Engineer: The target is a bacterial OmpA-like domain-containing protein, with this sequence: MGVIRQISQVLQQESGMNLKIVGHTDADGSDENNLALSQKRAEAVKNALVSVYGIDANRLRAEGKGETEPVADNTTTDGKAQNRRVEFIKI

The starting nanobody is: EVQLVESGGGLVQPGGSLRLSCVGSGRNFGDLLFGWYRQAPGQEPEFLARITTSGKTYYADSVKGRFTISRDLAKSTVYLQMDYLKPEDTAVYYCNALFLRRLLAAWGQGTQVTVSS

In silico complex, binder last:
């Protein structure tokens, strides 16, 4: 069972829960391109929850942050992989 | 990274009880949502129970009132107490951890529960 399906079950169980879906990139590339990429990444996750699992779109907000919020070292392959991520935050 | 190891499965008679344990390793055990699923041969996995980071619990209708999920944060362990077991509860039982903020899940390898006279 995939992670997106499990998140959909959590949302169905906690009917009052709303989530912000935040996309992130590593530091490779331009700020402008990374912001757009991160936004598209967040929107893809939202669209999967809505279209595949029937979650009300009004419960989800998609946002891109580009490379502005790193969690690891952007000079290493492993660190960049950790920064290329999607986060779910309660709102 | 979180790794999970289930134990406590076995053979039990109808009407009996069994307690499954799931020991987790890794950081931030208290930040995870834990769940139990089961799968019988040739069937899709079935959600059974979930415990959230705040300790709130949810159950599938098929097990509500008979199964209880709990956790012991000091022992990094999640439990599934199963009471009034029926032959239809026979399956492989899996524990699962979901790290919502990181879009990550971990699964145990499963433990067999067989309810038979």

How does it sit?

Analyst: Every structure and binding outcome here is computed, not measured. Numbering runs sequentially along each chain, without an antibody scheme. The binder lies along a target helix. Its CDR3 leucines 98, 100 and 103 cover a hydrophobic patch formed by the target's Val3, Ile4, Ile7 and nearby strand residue Phe88. Binder Asn96 hydrogen-bonds to Gln6, and Arg101 pairs with Glu87. Further along, binder Leu33 rests on Val10, Arg50 hydrogen-bonds to Gln9 and Gln13, and Tyr58 meets Gln13 and Glu14. Framework residues touch the target's Met1, Gln9 and Gln13.

Engineer: With that as the template, what does Leu100Val do in the binder?

Analyst: It ranks far worse. Leu100 lies against target Ile7 and Phe88, whereas the variant has no reliable pose. Valine is shorter and branches near the backbone, so it may fail to reach that patch.

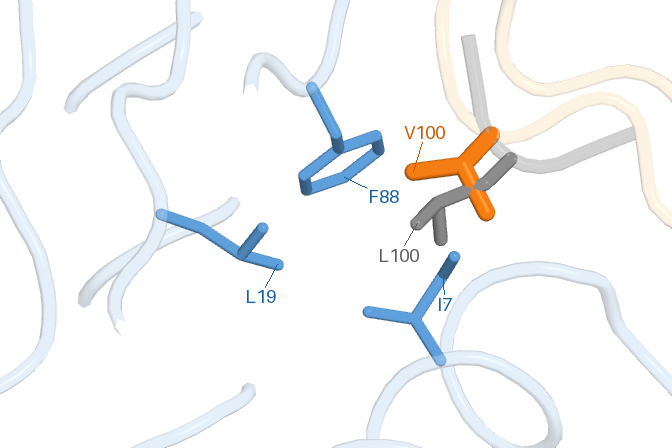
Leu100Val near target Ile7, Leu19 and Phe88, with the old side chain gray, the new one orange and target residues blue. Throughout, dashed lines are the polar contacts of just the one model drawn; the text follows the consensus of the predictions, so the two can differ.

Engineer: What about Thr52Leu+Leu104Ser?

Analyst: Computed binding goes up, and this becomes the template. In CDR2, Thr52 had no consistent contact, but leucine leans on target Glu14, and binder Lys56 gains a salt bridge to that glutamate. CDR3 position 104 only grazes target Val3 either way. The contacts point toward Leu52, though neither mutation is isolated.

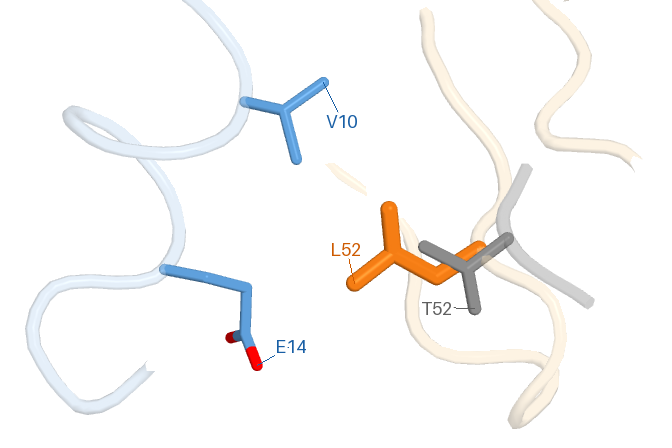
Thr52Leu beside target Val10 and Glu14.

Engineer: And Arg50Tyr+Arg101Leu?

Analyst: That variant ranks far worse, with no dependable pose. In the template, CDR2's Arg50 touches target Val10 and hydrogen-bonds to Gln13, while Arg101 merely brushes the strand around Glu87. Losing Arg50's long, flexible hydrogen-bond donor is the likelier cause, but both charges go together.

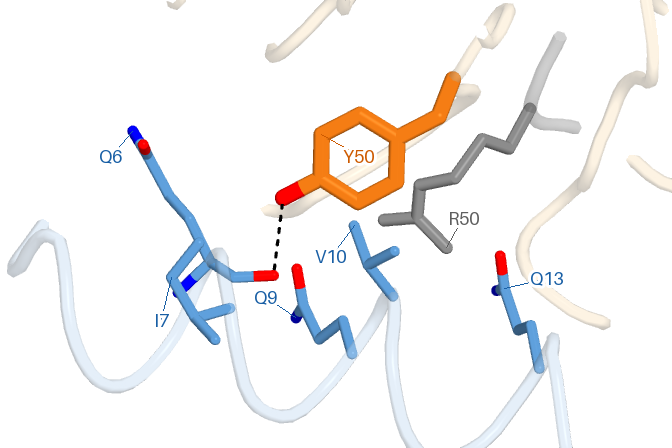
Arg50Tyr with target Gln6, Ile7, Gln9, Val10 and Gln13.

Engineer: How does Arg50Lys+Leu103Phe fare?

Analyst: Predicted binding goes down. Lys50 keeps the contact with target Val10 but loses the Gln13 hydrogen bond. Phe103 adds target Ile7 to the leucine's contacts, while binder Arg102 ends up near the like-charged target Arg85. The lost bond or the repulsion could outweigh the extra packing.

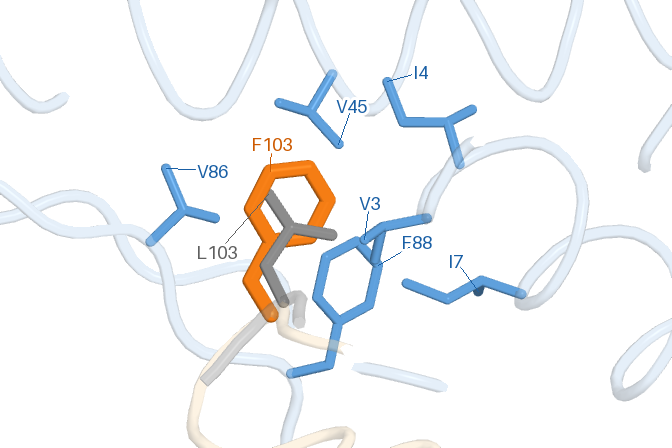
Leu103Phe among target Val3, Ile4, Ile7, Val45, Val86 and Phe88.

Engineer: What happens with Tyr58Leu+Ser104Tyr?

Analyst: It ranks far worse, and its placement is uncertain. CDR2's Tyr58 lies across target Gln13 and Glu14, hydrogen-bonding to the former's backbone and to the latter. Leucine has no hydroxyl for that job. A bulky tyrosine at 104 might also crowd target Val3.

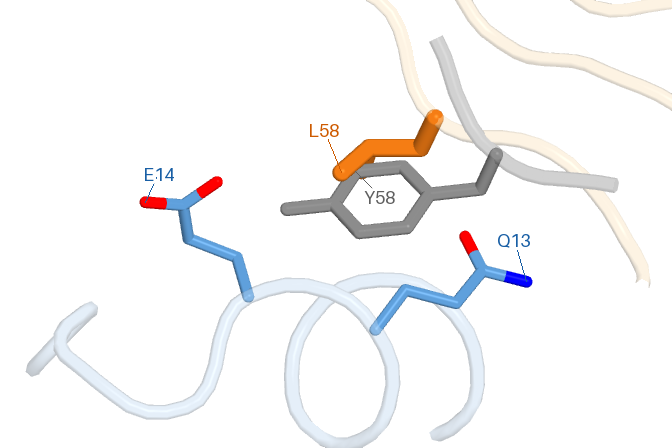
Tyr58Leu beside target Gln13 and Glu14.

Engineer: And Leu98Phe+Leu100Met?

Analyst: Computed binding goes down. Phe98 keeps target Ile7 but trades Gln6 for Val3. Met100 moves to target Val10 and Leu19, giving up Ile7 and a backbone-to-backbone hydrogen bond with Phe88. Binder Asn96 also loses its bond to Gln6. The new shapes seem to unseat CDR3 despite remaining hydrophobic.

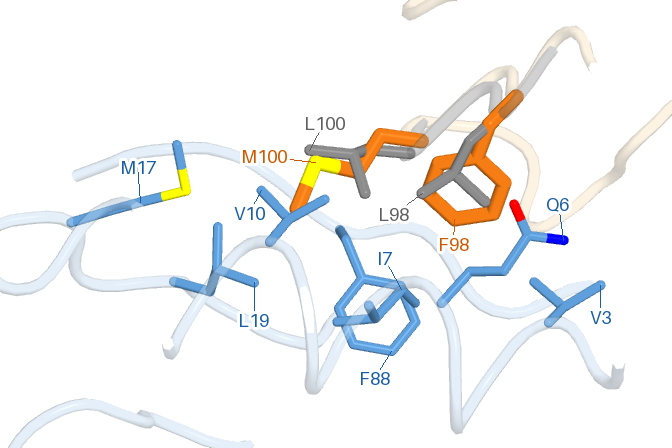
Leu98Phe+Leu100Met with target Val3, Gln6, Ile7, Val10, Met17, Leu19 and Phe88.

Engineer: What does Leu33Ile+Arg50Met give?

Analyst: A far worse rank, without a convincing pose. Both original residues touch target Val10. Isoleucine in CDR1 remains hydrophobic, whereas methionine cannot reproduce arginine's hydrogen bond to target Gln13. Every variant replacing Arg50 so far ranks worse, which casts suspicion there.

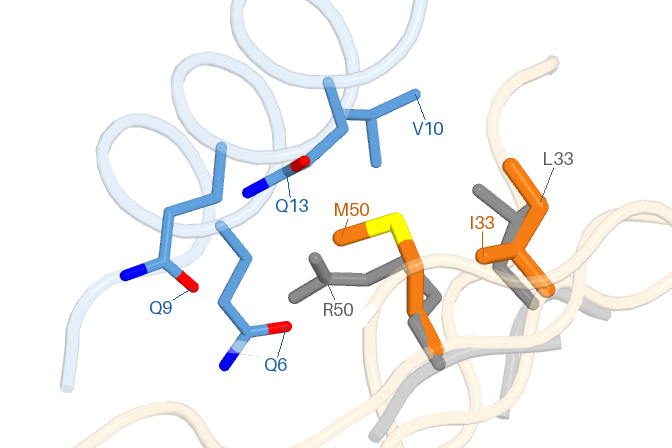
Leu33Ile+Arg50Met near target Gln6, Gln9, Val10 and Gln13.

Engineer: What about Asn96Thr alone?

Analyst: Predicted binding goes down sharply. Asn96 hydrogen-bonds to target Gln6, which threonine hardly reaches. Binder Tyr37 gains packing against target Gln9, evidently too little to compensate. Being polar seems insufficient here without the right reach and geometry.

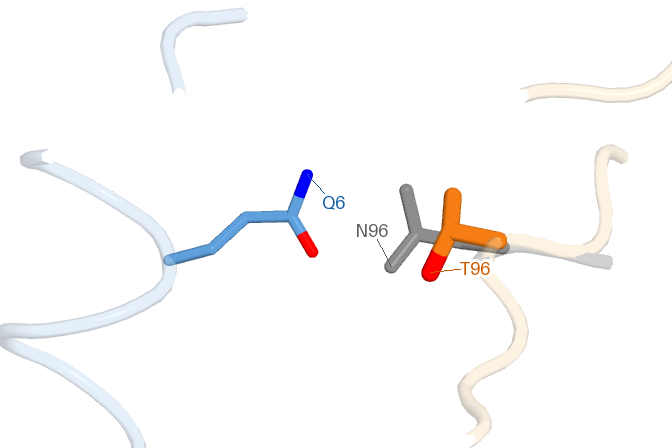
Asn96Thr beside target Gln6.

Engineer: And Phe34His+Ala105Pro?

Analyst: This ranks far worse and yields no trustworthy pose. Binder Phe34 has no lasting target contact, and Ala105 only skims target Val3 and Gln6, so contacts don't explain it. Histidine might disturb the nanobody's core, or proline might distort CDR3.

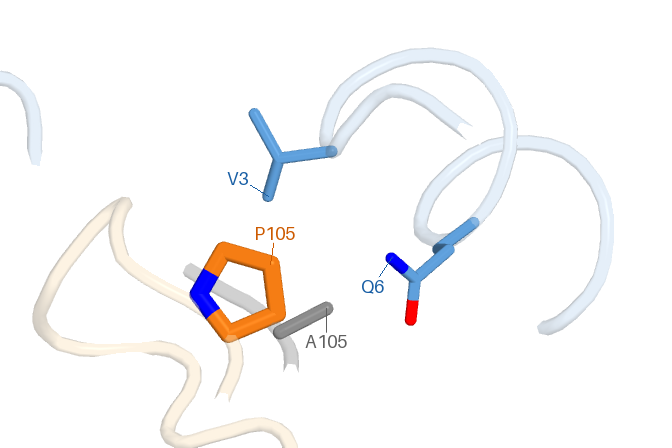
Ala105Pro near target Val3 and Gln6.

Engineer: What does Leu103Phe do by itself?

Analyst: It ranks far better and becomes the template. The ring retains leucine's contacts with target Val3, Ile4, Val86 and Phe88 and adds Ile7, apparently filling the hollow between helix and strand more completely. This also implicates Arg50Lys in the earlier pair: a positive charge alone seems not to replace arginine.

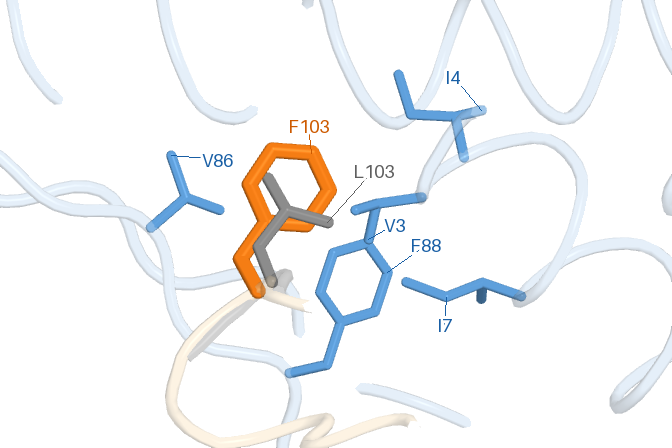
Leu103Phe among target Val3, Ile4, Ile7, Val86 and Phe88.

Engineer: How about Leu52Ala+Arg101Val?

Analyst: Computed binding goes down. Ala52 scarcely reaches target Glu14, and both the Lys56 salt bridge and the Tyr58 hydrogen bond to it disappear. Val101 only grazes target Glu87, where arginine rested. Leu52 may help organize the contacts around Glu14, but either shortening could contribute.

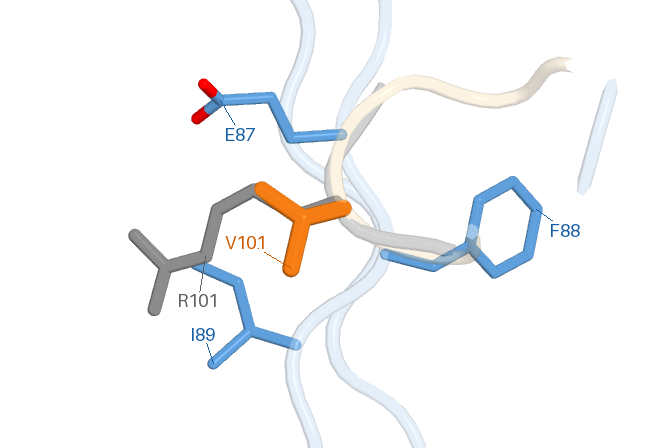
Arg101Val near target Glu87, Phe88 and Ile89.

Engineer: And Leu33Ile+Lys56Arg?

Analyst: The pair ranks better and is carried forward as the template. Ile33 still touches target Val10, and Arg56 still forms the salt bridge with Glu14. Unchanged partners leave the gain unexplained, although arginine offers a carboxylate more hydrogen-bonding options. Isoleucine's acceptance here further implicates Arg50Met in the earlier pairing.

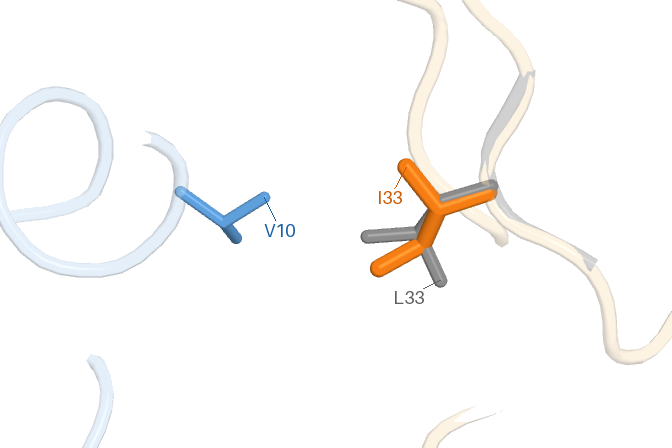
Leu33Ile beside target Val10.

Engineer: What comes of Asn28Ser+Phe34Leu?

Analyst: The rank is about the same, so the template stays. Neither CDR1 position holds a steady target contact before or after. Binder Arg101 picks up target Ile89, to no clear benefit.

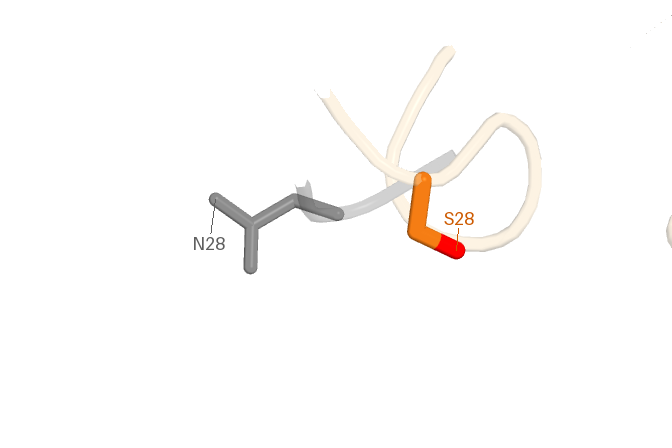
Asn28Ser, with no target residue close enough to draw.

Engineer: What about Asn96Tyr+Ser104Met?

Analyst: Predicted binding goes down steeply. Tyr96 presses against target Gln6 without hydrogen-bonding to it, and binder Tyr37 and Arg50 bond to Gln6 instead. Phe103 loses the contact it has in the template with target Val45, while position 104 still only brushes Val3. The bulky ring may shift the interface, though methionine could contribute.

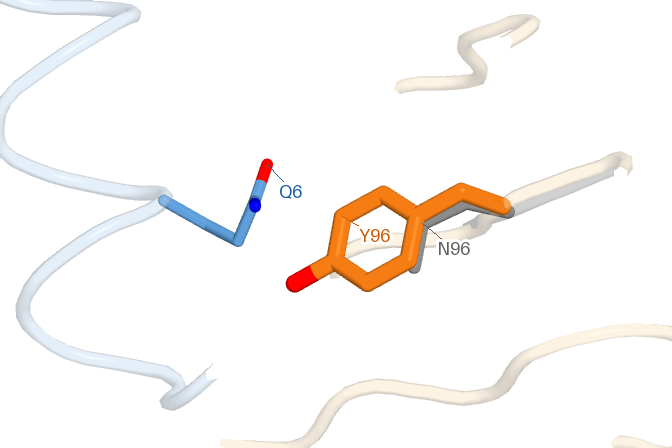
Asn96Tyr beside target Gln6.

Engineer: And Asn96Gln+Phe103Gln?

Analyst: It ranks far worse, with no credible pose. Gln103 puts a polar amide where the ring met hydrophobic target residues. Gln96 keeps its amide but lengthens the side chain, possibly spoiling the bond to target Gln6. Either could be responsible.

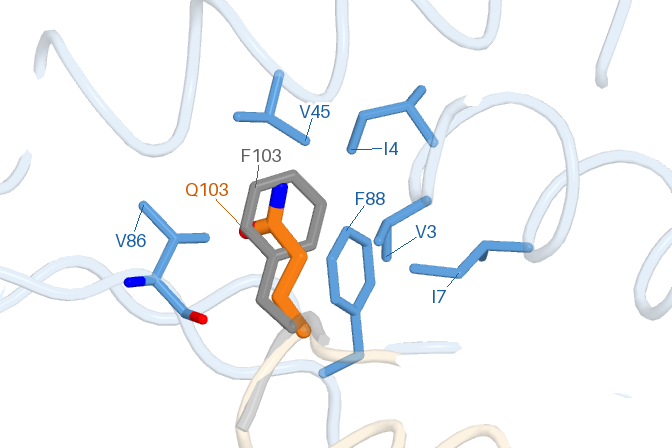
Phe103Gln among target Val3, Ile4, Ile7, Val45, Val86 and Phe88.

Engineer: What does Phe103Leu do?

Analyst: Computed binding goes down. Leucine holds target Val3, Ile4, Val86 and Phe88 but lets go of Ile7 and Val45. This reversal supports the idea that the hollow favors a large hydrophobic side chain.

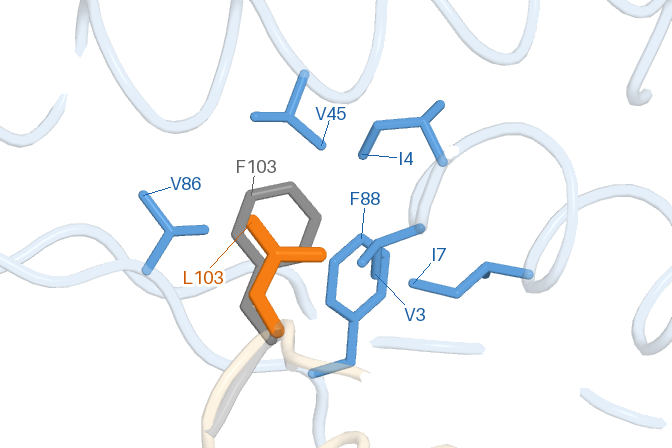
Phe103Leu among target Val3, Ile4, Ile7, Val45, Val86 and Phe88.

Engineer: Which design comes out best?

Analyst: The one carrying Leu33Ile+Thr52Leu+Lys56Arg+Leu103Phe+Leu104Ser. It ranks far better than the start and has a confidently predicted interface. Its sequence is: EVQLVESGGGLVQPGGSLRLSCVGSGRNFGDLIFGWYRQAPGQEPEFLARILTSGRTYYADSVKGRFTISRDLAKSTVYLQMDYLKPEDTAVYYCNALFLRRFSAAWGQGTQVTVSS

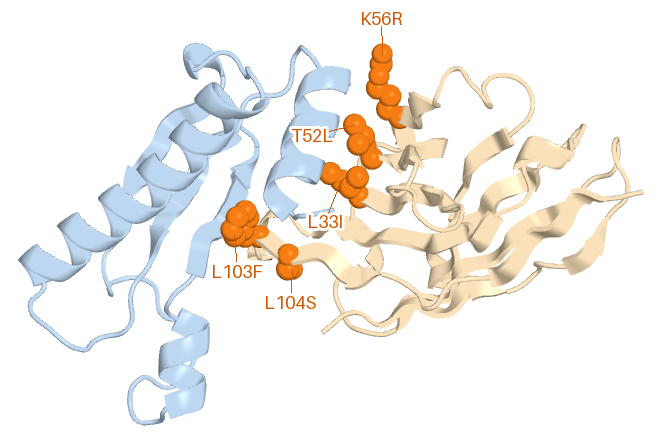
The whole final complex, with the target pale blue, the binder pale orange and side chains differing from the start as orange spheres.

Engineer: So what does this target want from a binder?

Analyst: The predictions favor close hydrophobic packing between its helix and strand. That means phenylalanine at binder position 103, with leucines at 98 and 100 against target Ile7 and the backbone of 100 bonded to Phe88.

Along the helix, they favor well-fitted polar partners: Asn96 for target Gln6, and Arg50 for Gln9 and Gln13, with Ile33 covering Val10. Target Glu14 suits a cluster of binder Leu52, Arg56 and Tyr58, while Glu87 pairs with Arg101, although these positions were only changed in pairs.

The clearest things to avoid are a smaller residue at 103, valine at 100, threonine at 96 and lysine at 50. With less certainty, the predictions also disfavor other replacements for Asn96 or Arg50, a polar residue at 103 and loss of Tyr58. Even chemically similar substitutions can sharply lower predicted binding, so shape and reach appear to matter as much as chemical class.